Reading a mixed site: one acidic residue beside an aromatic strand

The residue that sets this site apart is a glutamate, an acidic side chain on a helix, next to a strand edge made mostly of aromatic and small polar residues. A binder here has to deal with both a negative charge and a greasy, ring-rich surface. The target is a DUF2510 domain-containing protein from Actinomycetes, and the binder is a single small protein of 74 residues.

Target sequence: MLAVLLLAVGGGALTWKLNHDAQVAAQVAAAEEAAQREAERLAAEKAAQQQRDNAERASRARSVSEIESSVEQMASKHIDNGMFDGPVIEVTCSPVNGGSTDNLTETTTVFECFVATEDNGDGTMSGYKYHATMNWTTGSFTYGFGAP

Starting binder sequence: MEIDYFKYEGDQITFSVYDDDDDDDDLLDKEITYTIDTKYLQFPFFHRFKGPDGNKYTIELYKDDDGEPRARFV

Co-folded model of the target and the binder:
């Protein structure tokens, strides 16, 4: 009688301990899985933000081309009016004063635009300076003759 | 398309652009207000923007014979 009761109590305590350890292991595994899911969510958010930023940089590059086209049209009218001799060979606008089209925290970028009108034949070109200022918040810009 | 509420105060030009649509069937008058910082600009200069109709426009900012700032579509 006493030996049977001791075995029953000992077997019950061992069973209870094994179940408890299994529950703790399951809780640890669930916590690890939850932590991994949170890490994956944060990585997905970062990747989505990087995609949005890269799309904005590409959009800004297209806006620079629009500025160059507008400056070219203005320069062509200046040539037609006899202000200087043409033709317009190319227009290149570049940020000045430490500006960048890749720095998305800038709300305004100032450009120096070079309107090339003469190929000197030695790898250099001669031409005229124009200025442009882009407002990235509104998508509008100013431009005119003369350096910024 | 018309320029309205043209104001030049300090270093800023403020103006509005709206579609002066005489068609009474279109009751939606979109008006957009623009501000230009002129602190480092010399007249004349151009301003290119998207109008309330979604099209892009260019205005020339110039000074008239009396030296007053004005704008016109180009």
């Amino acid at each position: 009688m006493l030996a049977v009761l001791l075995l029953a109590v000992g077997g019950g305590a061992l069973t209870w301990k094994l179940n408890h350890d299994a529950q703790v292991a399951a809780q640890v595994a669930a916590a690890e899985e939850a932590a991994q899911r949170e890490a994956e969510r944060l990585a997905a958010e970062k990747a989505a933000q990087q995609q949005r930023d890269n799309a904005e940089r590409a959009s800004r590059a297209r806006s620079v081309s629009e500025i160059e086209s507008s400056v070219e049209q203005m320069a062509s009218k200046h040539i037609d009016n006899g202000m200087f001799d043409g033709p317009v060979i190319e227009v290149t606008c570049s940020p000045v004063n430490g500006g960048s089209t890749d720095n998305l925290t800038e709300t305004t970028t100032v450009f120096e635009c070079f309107v090339a009108t003469e190929d000197n034949g030695d790898g250099t070109m001669s031409g005229y300076k124009y200025h442009a200022t882009m407002n990235w918040t509104t998508g509008s810009f100013t431009y005119g003759f003369g350096a910024p | 398309m018309e320029i309205d509420y043209f104001k030049y105060e300090g270093d800023q030009i403020t103006f509005s652009v709206y579609d002066d649509d005489d068609d009474d069937d279109d009751l939606l008058d979109k008006e957009i207000t623009y501000t230009i910082d002129t602190k480092y600009l010399q007249f004349p200069f151009f301003h290119r923007f998207k109008g309330p109709d979604g099209n892009k426009y260019t205005i020339e900012l110039y000074k008239d014979d009396d030296g007053e700032p004005r704008a016109r579509f180009v």

No laboratory measurement lies behind what follows: the structures and the binding outcomes are all computed predictions.

The glutamate is the target's Glu66. It shares its helical face with Ser70 and Met74, while target residues Ser140 to Gly144 form the neighboring strand, with His131 on another strand nearby. The starting binder meets this surface mainly with its strand 5. There Phe45 packs on target Thr142, Phe46 packs on Met74 and Tyr143, His47 packs on Thr142 and hydrogen-bonds to the backbone of Phe141, and Arg48 packs on Phe141 and forms a salt bridge with Glu66. The backbones of Phe46 and Arg48 also pair with those of Tyr143 and Phe141. On binder strand 6, Lys56 forms a second salt bridge with Glu66, and Thr58 packs on Tyr143. This design is the first reference. Each candidate below is compared with the reference of the moment, and replaces it only if predicted to be better.

True or false: the substitution His47 to Phe would cost the binder some of its binding to the target.
Result: False; it is predicted to gain binding, by a large margin, and becomes the reference. On binder strand 5, His47 packs on target Thr142 and its side chain hydrogen-bonds to the backbone of Phe141. Phe47 gives up that bond and packs on Ser140 and Phe141 instead. A likely reason is that a nonpolar ring suits contact with Phe141 better than a polar one.

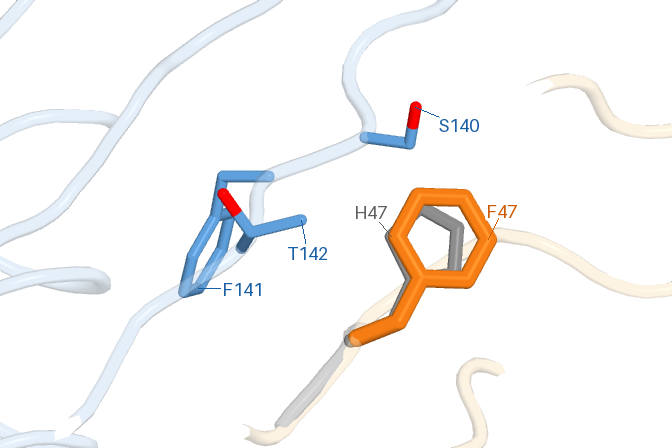
His47 to Phe, with the old side chain in gray, the new one in orange, and target residues Ser140, Phe141 and Thr142 in blue. Throughout, dashed lines are the polar contacts of just the one model drawn; the text goes by what most predictions agree on, which may be fewer bonds.

If you can, please tell me: with Phe47 to Gln and Thr58 to Val together, does the binder become less sticky toward the target?
Result: Yes, far less sticky, by prediction; the reference stays. In the reference, Phe47 packs on target Ser140 and Phe141, and Thr58, on strand 6, packs on Tyr143. The model gives no reliable placement for either new side chain, so their contacts cannot be read. Replacing an aromatic ring with a polar amide may be part of the problem, but the two substitutions are not separated here.

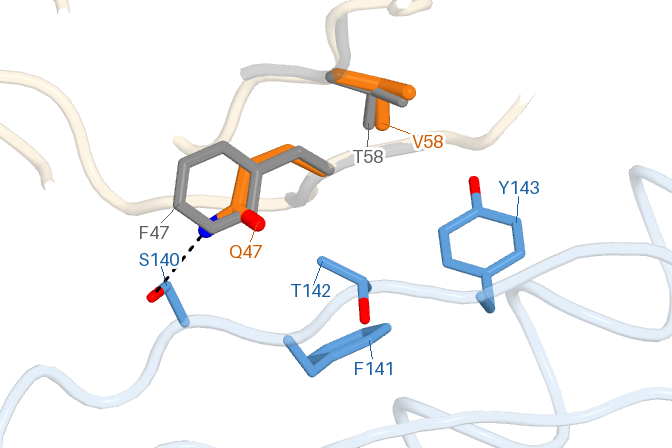
Phe47 to Gln and Thr58 to Val, shown with target residues Ser140, Phe141, Thr142 and Tyr143.

What happens to affinity for the target when Phe49 to His is introduced into the binder?
Result: Predicted affinity falls sharply, and the reference is unchanged. Phe49 sits further along strand 5 and makes only slight contact with target Ser140. The position of His49 is not modelled with confidence. So small a contact does not explain so large a loss; phenylalanine may matter here for reasons other than touching the target.

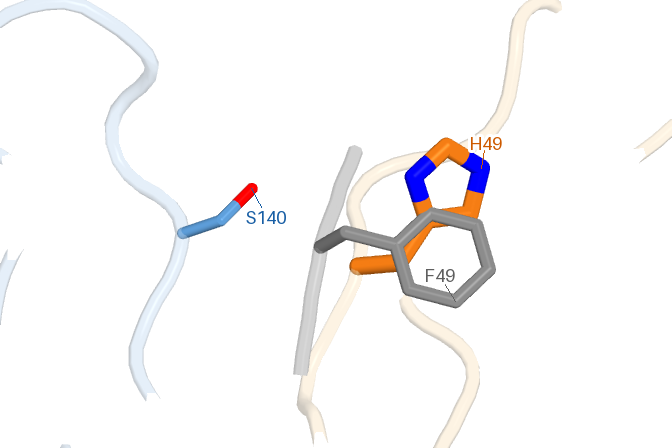
Phe49 to His, shown with target residue Ser140.

How would you describe the impact of Phe47 to Met combined with Arg48 to Gly on binding?
Result: Strongly negative, most likely; the candidate is set aside. Met47 packs on target Thr142 rather than on Ser140 and Phe141. Gly48 keeps the backbone hydrogen bond with Phe141 but has no side chain to reach Glu66 or pack on Phe141, so the salt bridge disappears. Binder Tyr34 newly packs on Ser140. Losing the positive charge opposite Glu66 is a plausible cause, though this pair alone cannot show it.

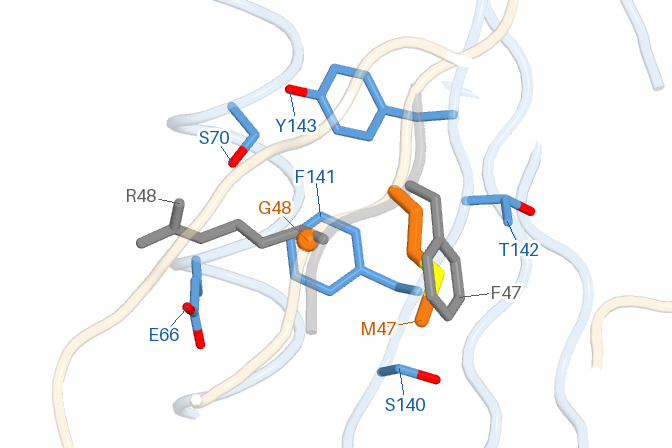
Arg48 to Gly and Phe47 to Met, shown with target residues Glu66, Ser70, Ser140, Phe141, Thr142 and Tyr143.

Tell me whether Phe46 to Tyr together with Phe47 to Met affects how the binder binds the target.
Result: It doesn't appear to; predicted binding is about level, and the reference is kept. Tyr46 holds the same contacts as Phe46, packing on target Met74 and Tyr143 and pairing backbone to backbone with Tyr143. Met47 again moves to Thr142. Both new side chains can still pack, which may be why little changes. The result also makes Met47 a less likely sole culprit in the previous candidate, unless Tyr46 is compensating for it.

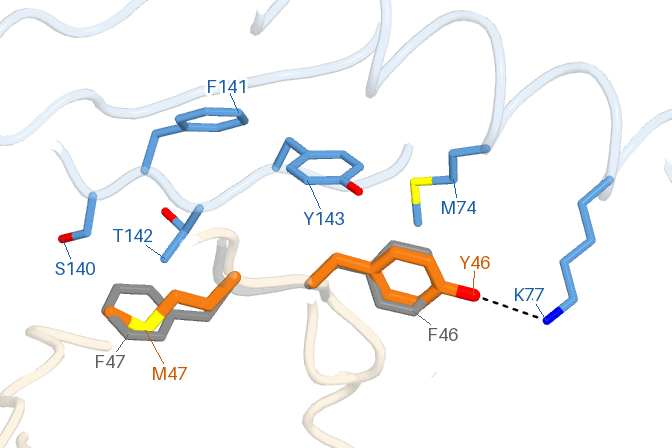
Phe46 to Tyr and Phe47 to Met, shown with target residues Met74, Lys77, Ser140, Phe141, Thr142 and Tyr143.

True or false: Phe46 to His with Lys56 to Ser would cost the binder some of its binding to the target.
Result: False; binding is predicted to improve plainly, and this candidate becomes the reference. His46 keeps the packing on target Met74 and Tyr143 and the backbone pairing, and adds a hydrogen bond to Tyr143. Ser56, by contrast, makes only slight contact with Glu66, and the salt bridge from Lys56 is gone. Histidine is both aromatic and polar, which could suit Tyr143, but the gain belongs to the pair.

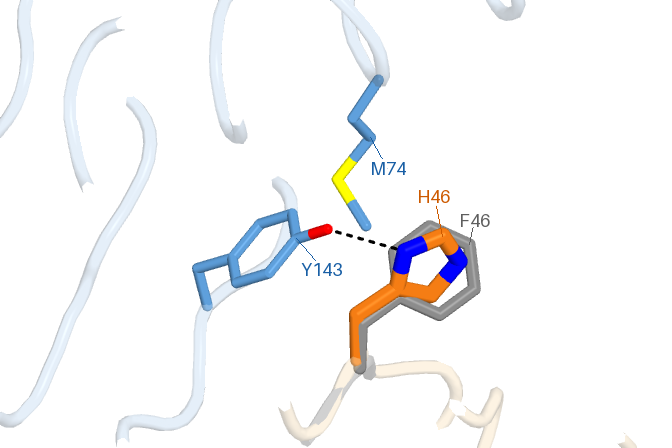
Phe46 to His, shown with target residues Met74 and Tyr143.

If you can, please tell me: with the Arg48 to Ile and Thr58 to Phe variant, does the binder become less sticky toward the target?
Result: Yes, much less sticky, according to the prediction; the reference stands. Arg48 had been bridging to target Glu66, packing on Phe141 and pairing with its backbone, while Thr58 only grazed Tyr143. Neither replacement is placed reliably. Isoleucine has no charge to offer Glu66, which may account for some of the loss; the share due to Phe58 is unknown.

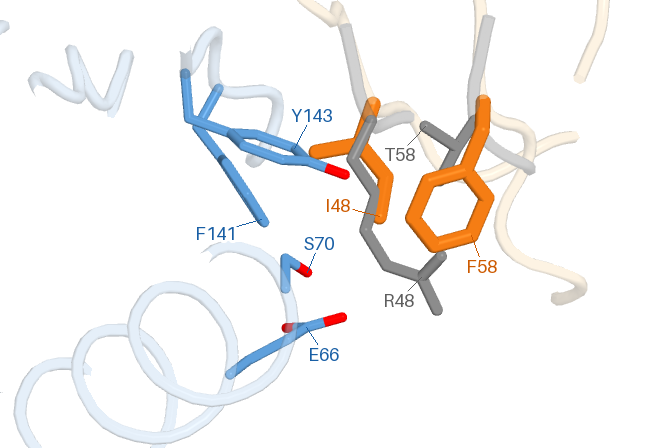
Arg48 to Ile and Thr58 to Phe, shown with target residues Glu66, Ser70, Phe141 and Tyr143.

What happens to affinity for the target when Glu9 to Lys, Tyr34 to Phe and Phe49 to His are introduced into the binder?
Result: Predicted affinity falls, plainly, and the reference is retained. Position 9, on strand 2, has no steady contact with the target before or after. Phe34, on strand 4, gains a slight touch on target Ser140, His49 forms a hydrogen bond to Ser140, and binder Ile36 newly packs on Thr142. The contacts therefore look richer while the prediction is worse, and they do not explain the outcome.

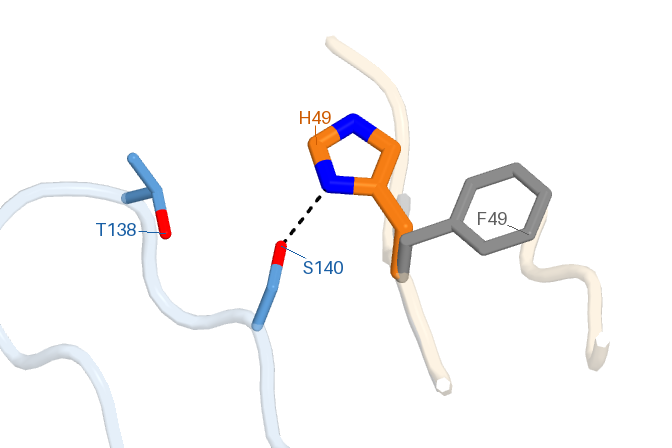
Phe49 to His, shown with target residues Thr138 and Ser140.

How would you describe the impact of Asp4 to Ser, Tyr40 to Thr and Ser56 to Lys on binding?
Result: Negligible, most likely; the reference does not change. Lys56 packs on target Glu66 and restores the salt bridge that Ser56 lacks. Positions 4 and 40 have no steady target contact in either version. Opposite charges should favor Lys56, yet no net gain is predicted. Either the bridge adds little beside Arg48, or the other substitutions offset it.

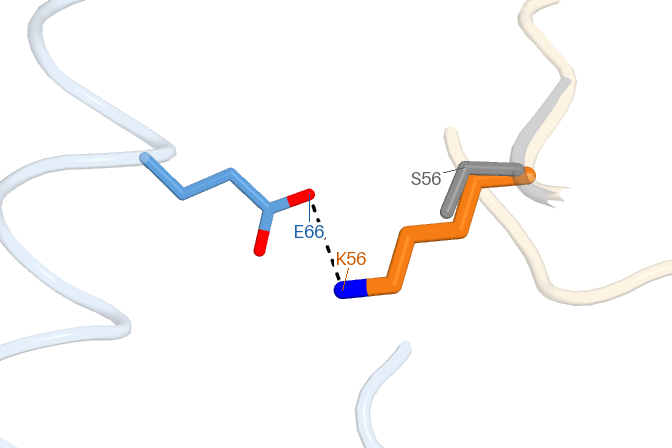
Ser56 to Lys, shown with target residue Glu66.

Tell me whether Phe45 to Leu with Arg48 to Lys affects how the binder binds the target.
Result: It seems to: predicted binding weakens, and the reference remains. Leu45 still packs on target Thr142 and adds His131. Lys48 keeps every listed contact of Arg48, including the salt bridge with Glu66. Elsewhere, binder Leu41 loses its packing on Thr142. That loss, or the missing aromatic ring at position 45, may contribute, but the pair leaves the cause open.

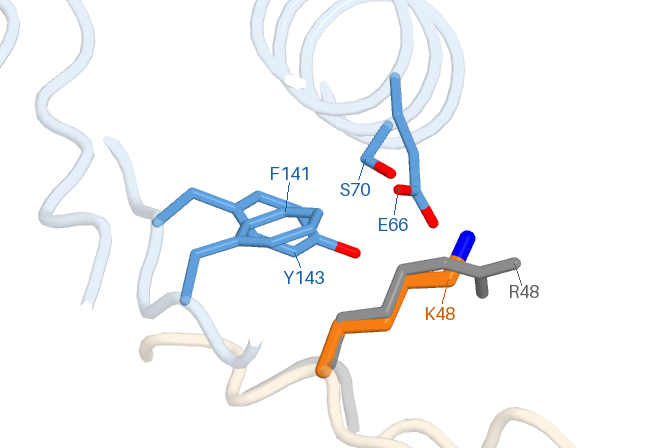
Arg48 to Lys, shown with target residues Glu66, Ser70, Phe141 and Tyr143.

True or false: Glu9 to Lys, on its own, would cost the binder some of its binding to the target.
Result: True, some binding is predicted to be lost, and the reference stays. Neither Glu9 nor Lys9 has a steady contact with the target, so the interface offers no explanation. The substitution does reverse a charge, and any effect would have to be indirect.

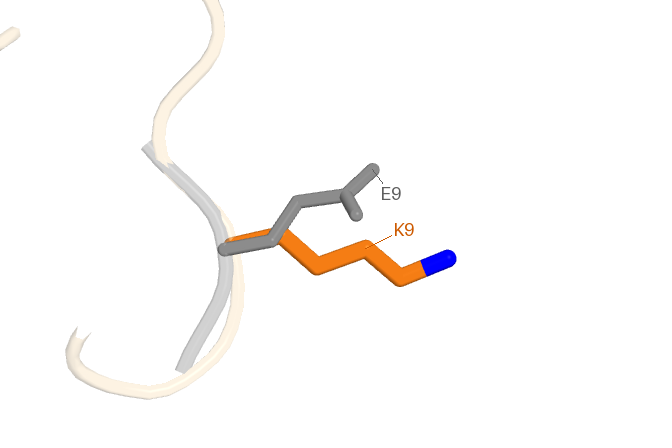
Glu9 to Lys, with no target residue close enough to be drawn.

If you can, please tell me: with Phe49 to His alone, now in the His46 background, does the binder become less sticky toward the target?
Result: Yes, far less sticky by prediction, so the reference holds. Phe49 and His49 both make only slight contact with target Ser140. The change at the interface is too small to explain the loss. It does repeat the earlier result for this substitution in a different background, and a polar ring may simply fit its surroundings poorly.

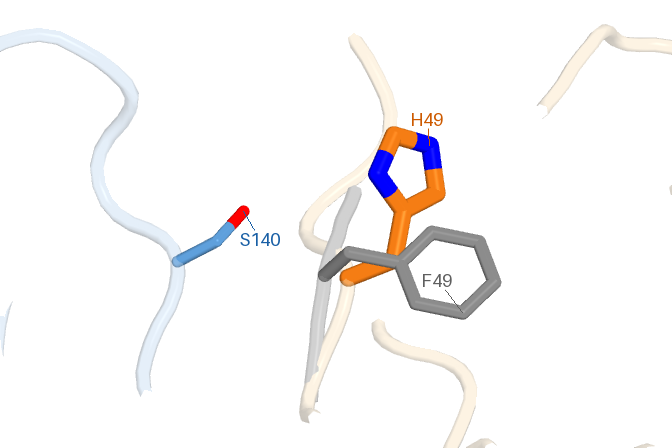
Phe49 to His, shown with target residue Ser140.

What happens to affinity for the target when Lys63 to Arg is introduced into the binder?
Result: Predicted affinity holds about steady, and the reference is kept. Position 63 is on strand 6, with no steady target contact before or after. The positive charge is preserved too, so a neutral outcome is unsurprising.

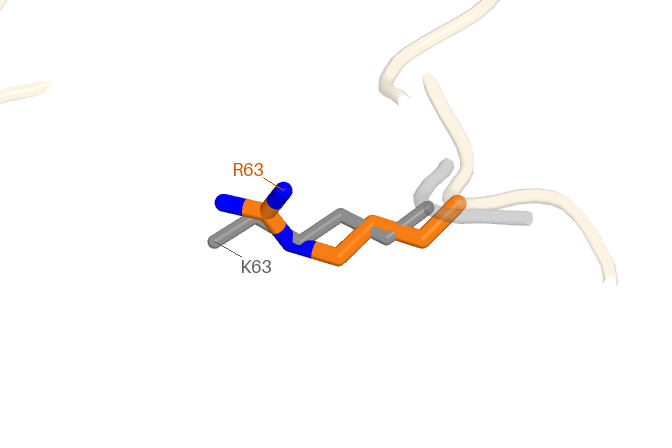
Lys63 to Arg, with no target residue close enough to be drawn.

How would you describe the impact of Phe45 to Tyr, Phe47 to Trp and Ser56 to Thr on binding?
Result: Strongly negative, most likely; the reference is untouched. In the reference, Phe45 packs on target Thr142, Phe47 on Ser140, and Ser56 grazes Glu66. None of the three new side chains is placed with confidence. All three are larger than those they replace, so crowding is possible, but nothing here isolates one of them.

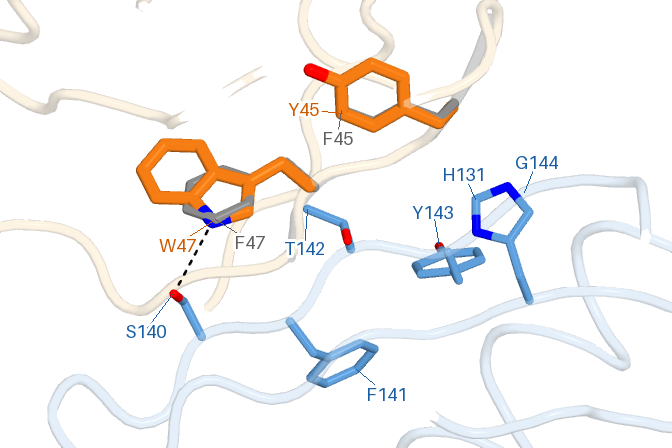
Phe47 to Trp and Phe45 to Tyr, shown with target residues His131, Ser140, Phe141, Thr142, Tyr143 and Gly144.

Tell me whether Leu27 to Asp with Phe47 to His affects how the binder binds the target.
Result: It seems to: predicted binding weakens greatly, and the reference stays. His47 packs on target Thr142 where Phe47 packed on Ser140. Position 27, in a loop, has no steady contact with the target either way. The polarity of histidine may again be a handicap at 47, in line with the first comparison, though Asp27 could also be harmful.

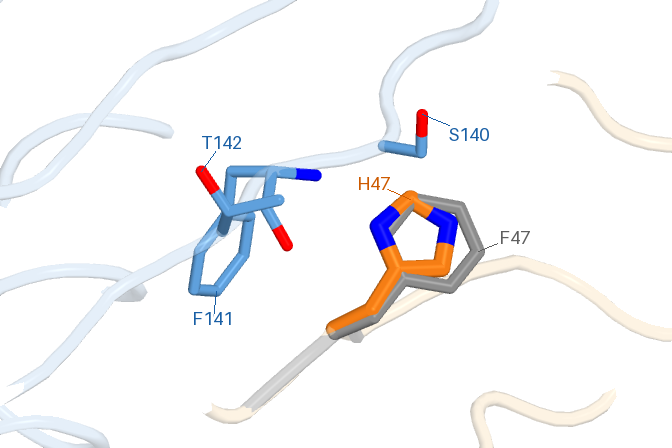
Phe47 to His, shown with target residues Ser140, Phe141 and Thr142.

True or false: Phe45 to Leu, Arg48 to Lys and Phe49 to Met would together cost the binder some of its binding to the target.
Result: True, binding is predicted to be lost, plainly, and the reference is not replaced. Leu45 packs on target His131 and Thr142, Lys48 keeps the contacts of Arg48, and Met49 touches Ser140 as lightly as Phe49 did. Leu41 again loses Thr142. Since the first two substitutions were already unfavorable as a pair, Met49 cannot be blamed, but it brings no evident rescue.

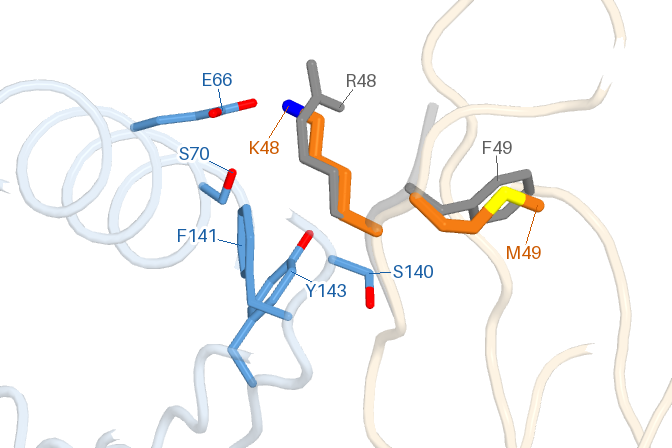
Arg48 to Lys and Phe49 to Met, shown with target residues Glu66, Ser70, Ser140, Phe141 and Tyr143.

If you can, please tell me: with the Phe47 to Asn variant, does the binder become less sticky toward the target?
Result: Yes, far less sticky, as predicted, and the reference remains. Asn47 packs on target Thr142 and its side chain hydrogen-bonds to the backbone of Phe141, while binder Ile36 gains packing on Thr142. Phe47's packing on Ser140 is lost. This is a single substitution, so the loss is its own: the added hydrogen bond apparently does not repay the missing nonpolar ring.

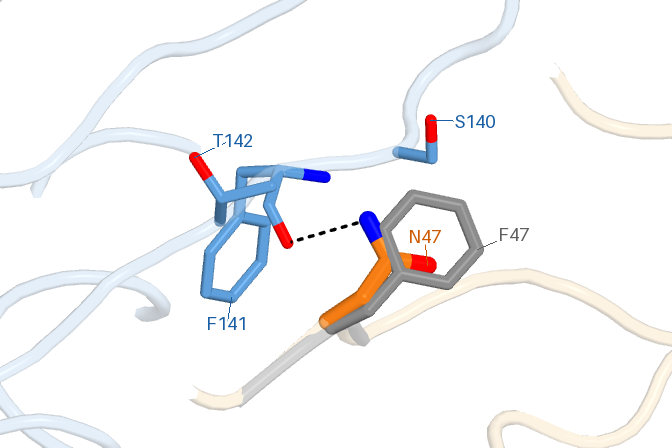
Phe47 to Asn, shown with target residues Ser140, Phe141 and Thr142.

What happens to affinity for the target when Gly10 to Asp, Thr38 to Ala and Ser56 to Lys are introduced into the binder?
Result: Predicted affinity rises plainly, and this candidate becomes the reference. Lys56 packs on target Glu66 and forms the salt bridge again. Positions 10 and 38, both in loops, have no steady target contact before or after. The opposite charges of Lys56 and Glu66 may help, but the earlier trio with Lys56 came out level, so the gain cannot be assigned to it alone.

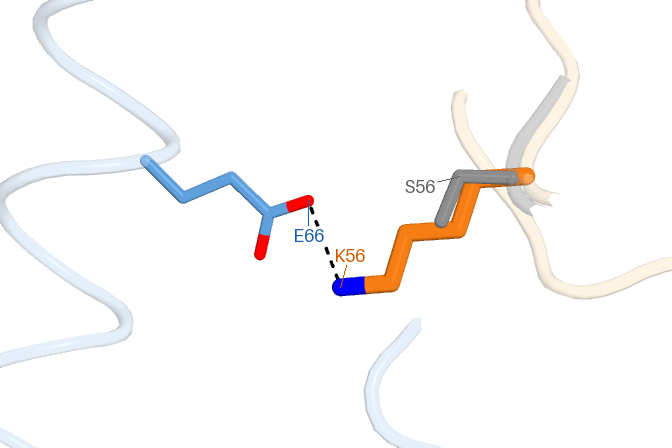
Ser56 to Lys, shown with target residue Glu66.

That last candidate is the best design overall, and its predicted binding is far better than that of the starting binder. It differs from the start by Gly10 to Asp, Thr38 to Ala, Phe46 to His and His47 to Phe; Lys56 is back to its original identity.

Final binder sequence: MEIDYFKYEDDQITFSVYDDDDDDDDLLDKEITYTIDAKYLQFPFHFRFKGPDGNKYTIELYKDDDGEPRARFV

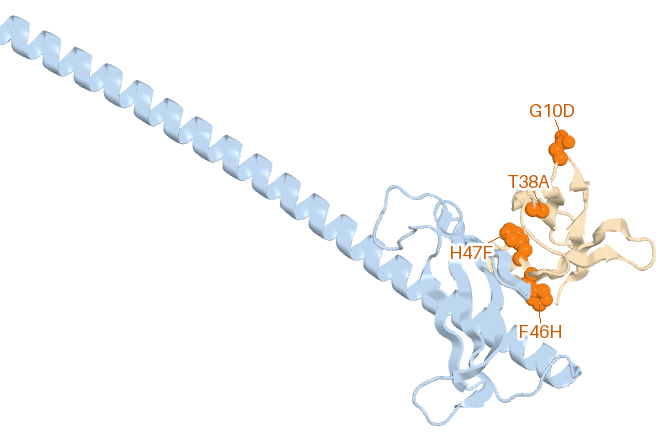
The whole final complex, with the target in pale blue, the binder in pale orange, and the side chains that differ from the start as orange spheres.

What does this target want from a binder? The predictions favor a strand laid along target residues Phe141 to Tyr143, with most of the interface carried by binder positions 45 to 48. Position 47 has the clearest preference: phenylalanine, packing around Ser140, Phe141 and Thr142. Histidine and asparagine are predicted to be much worse there, even when they can hydrogen-bond. Glutamine and tryptophan appear only in poor combinations, while methionine comes out level when paired with Tyr46.

Position 46 calls for an aromatic side chain against Met74 and Tyr143. Phenylalanine, tyrosine and histidine all keep that packing, and histidine adds a hydrogen bond. At 45, phenylalanine is the safe choice, since leucine and tyrosine occur only in weaker combinations. Position 48 should stay arginine, facing Glu66 and Phe141; glycine, isoleucine and lysine all appear in losing combinations, though none was tried alone. Lysine at 56 suits Glu66 by charge, but serine is also found in an improved design, so that second salt bridge looks helpful rather than essential.

Some cautions concern residues that barely meet the target. Histidine at 49 is predicted to be harmful, and so is lysine at 9, for reasons the contacts do not reveal. Changes at 58 are best approached warily, because valine and phenylalanine were both part of much weaker pairs. The broader lesson is to keep nonpolar rings on the strand, keep positive charge opposite Glu66, and not to assume that an extra hydrogen bond will pay for lost packing.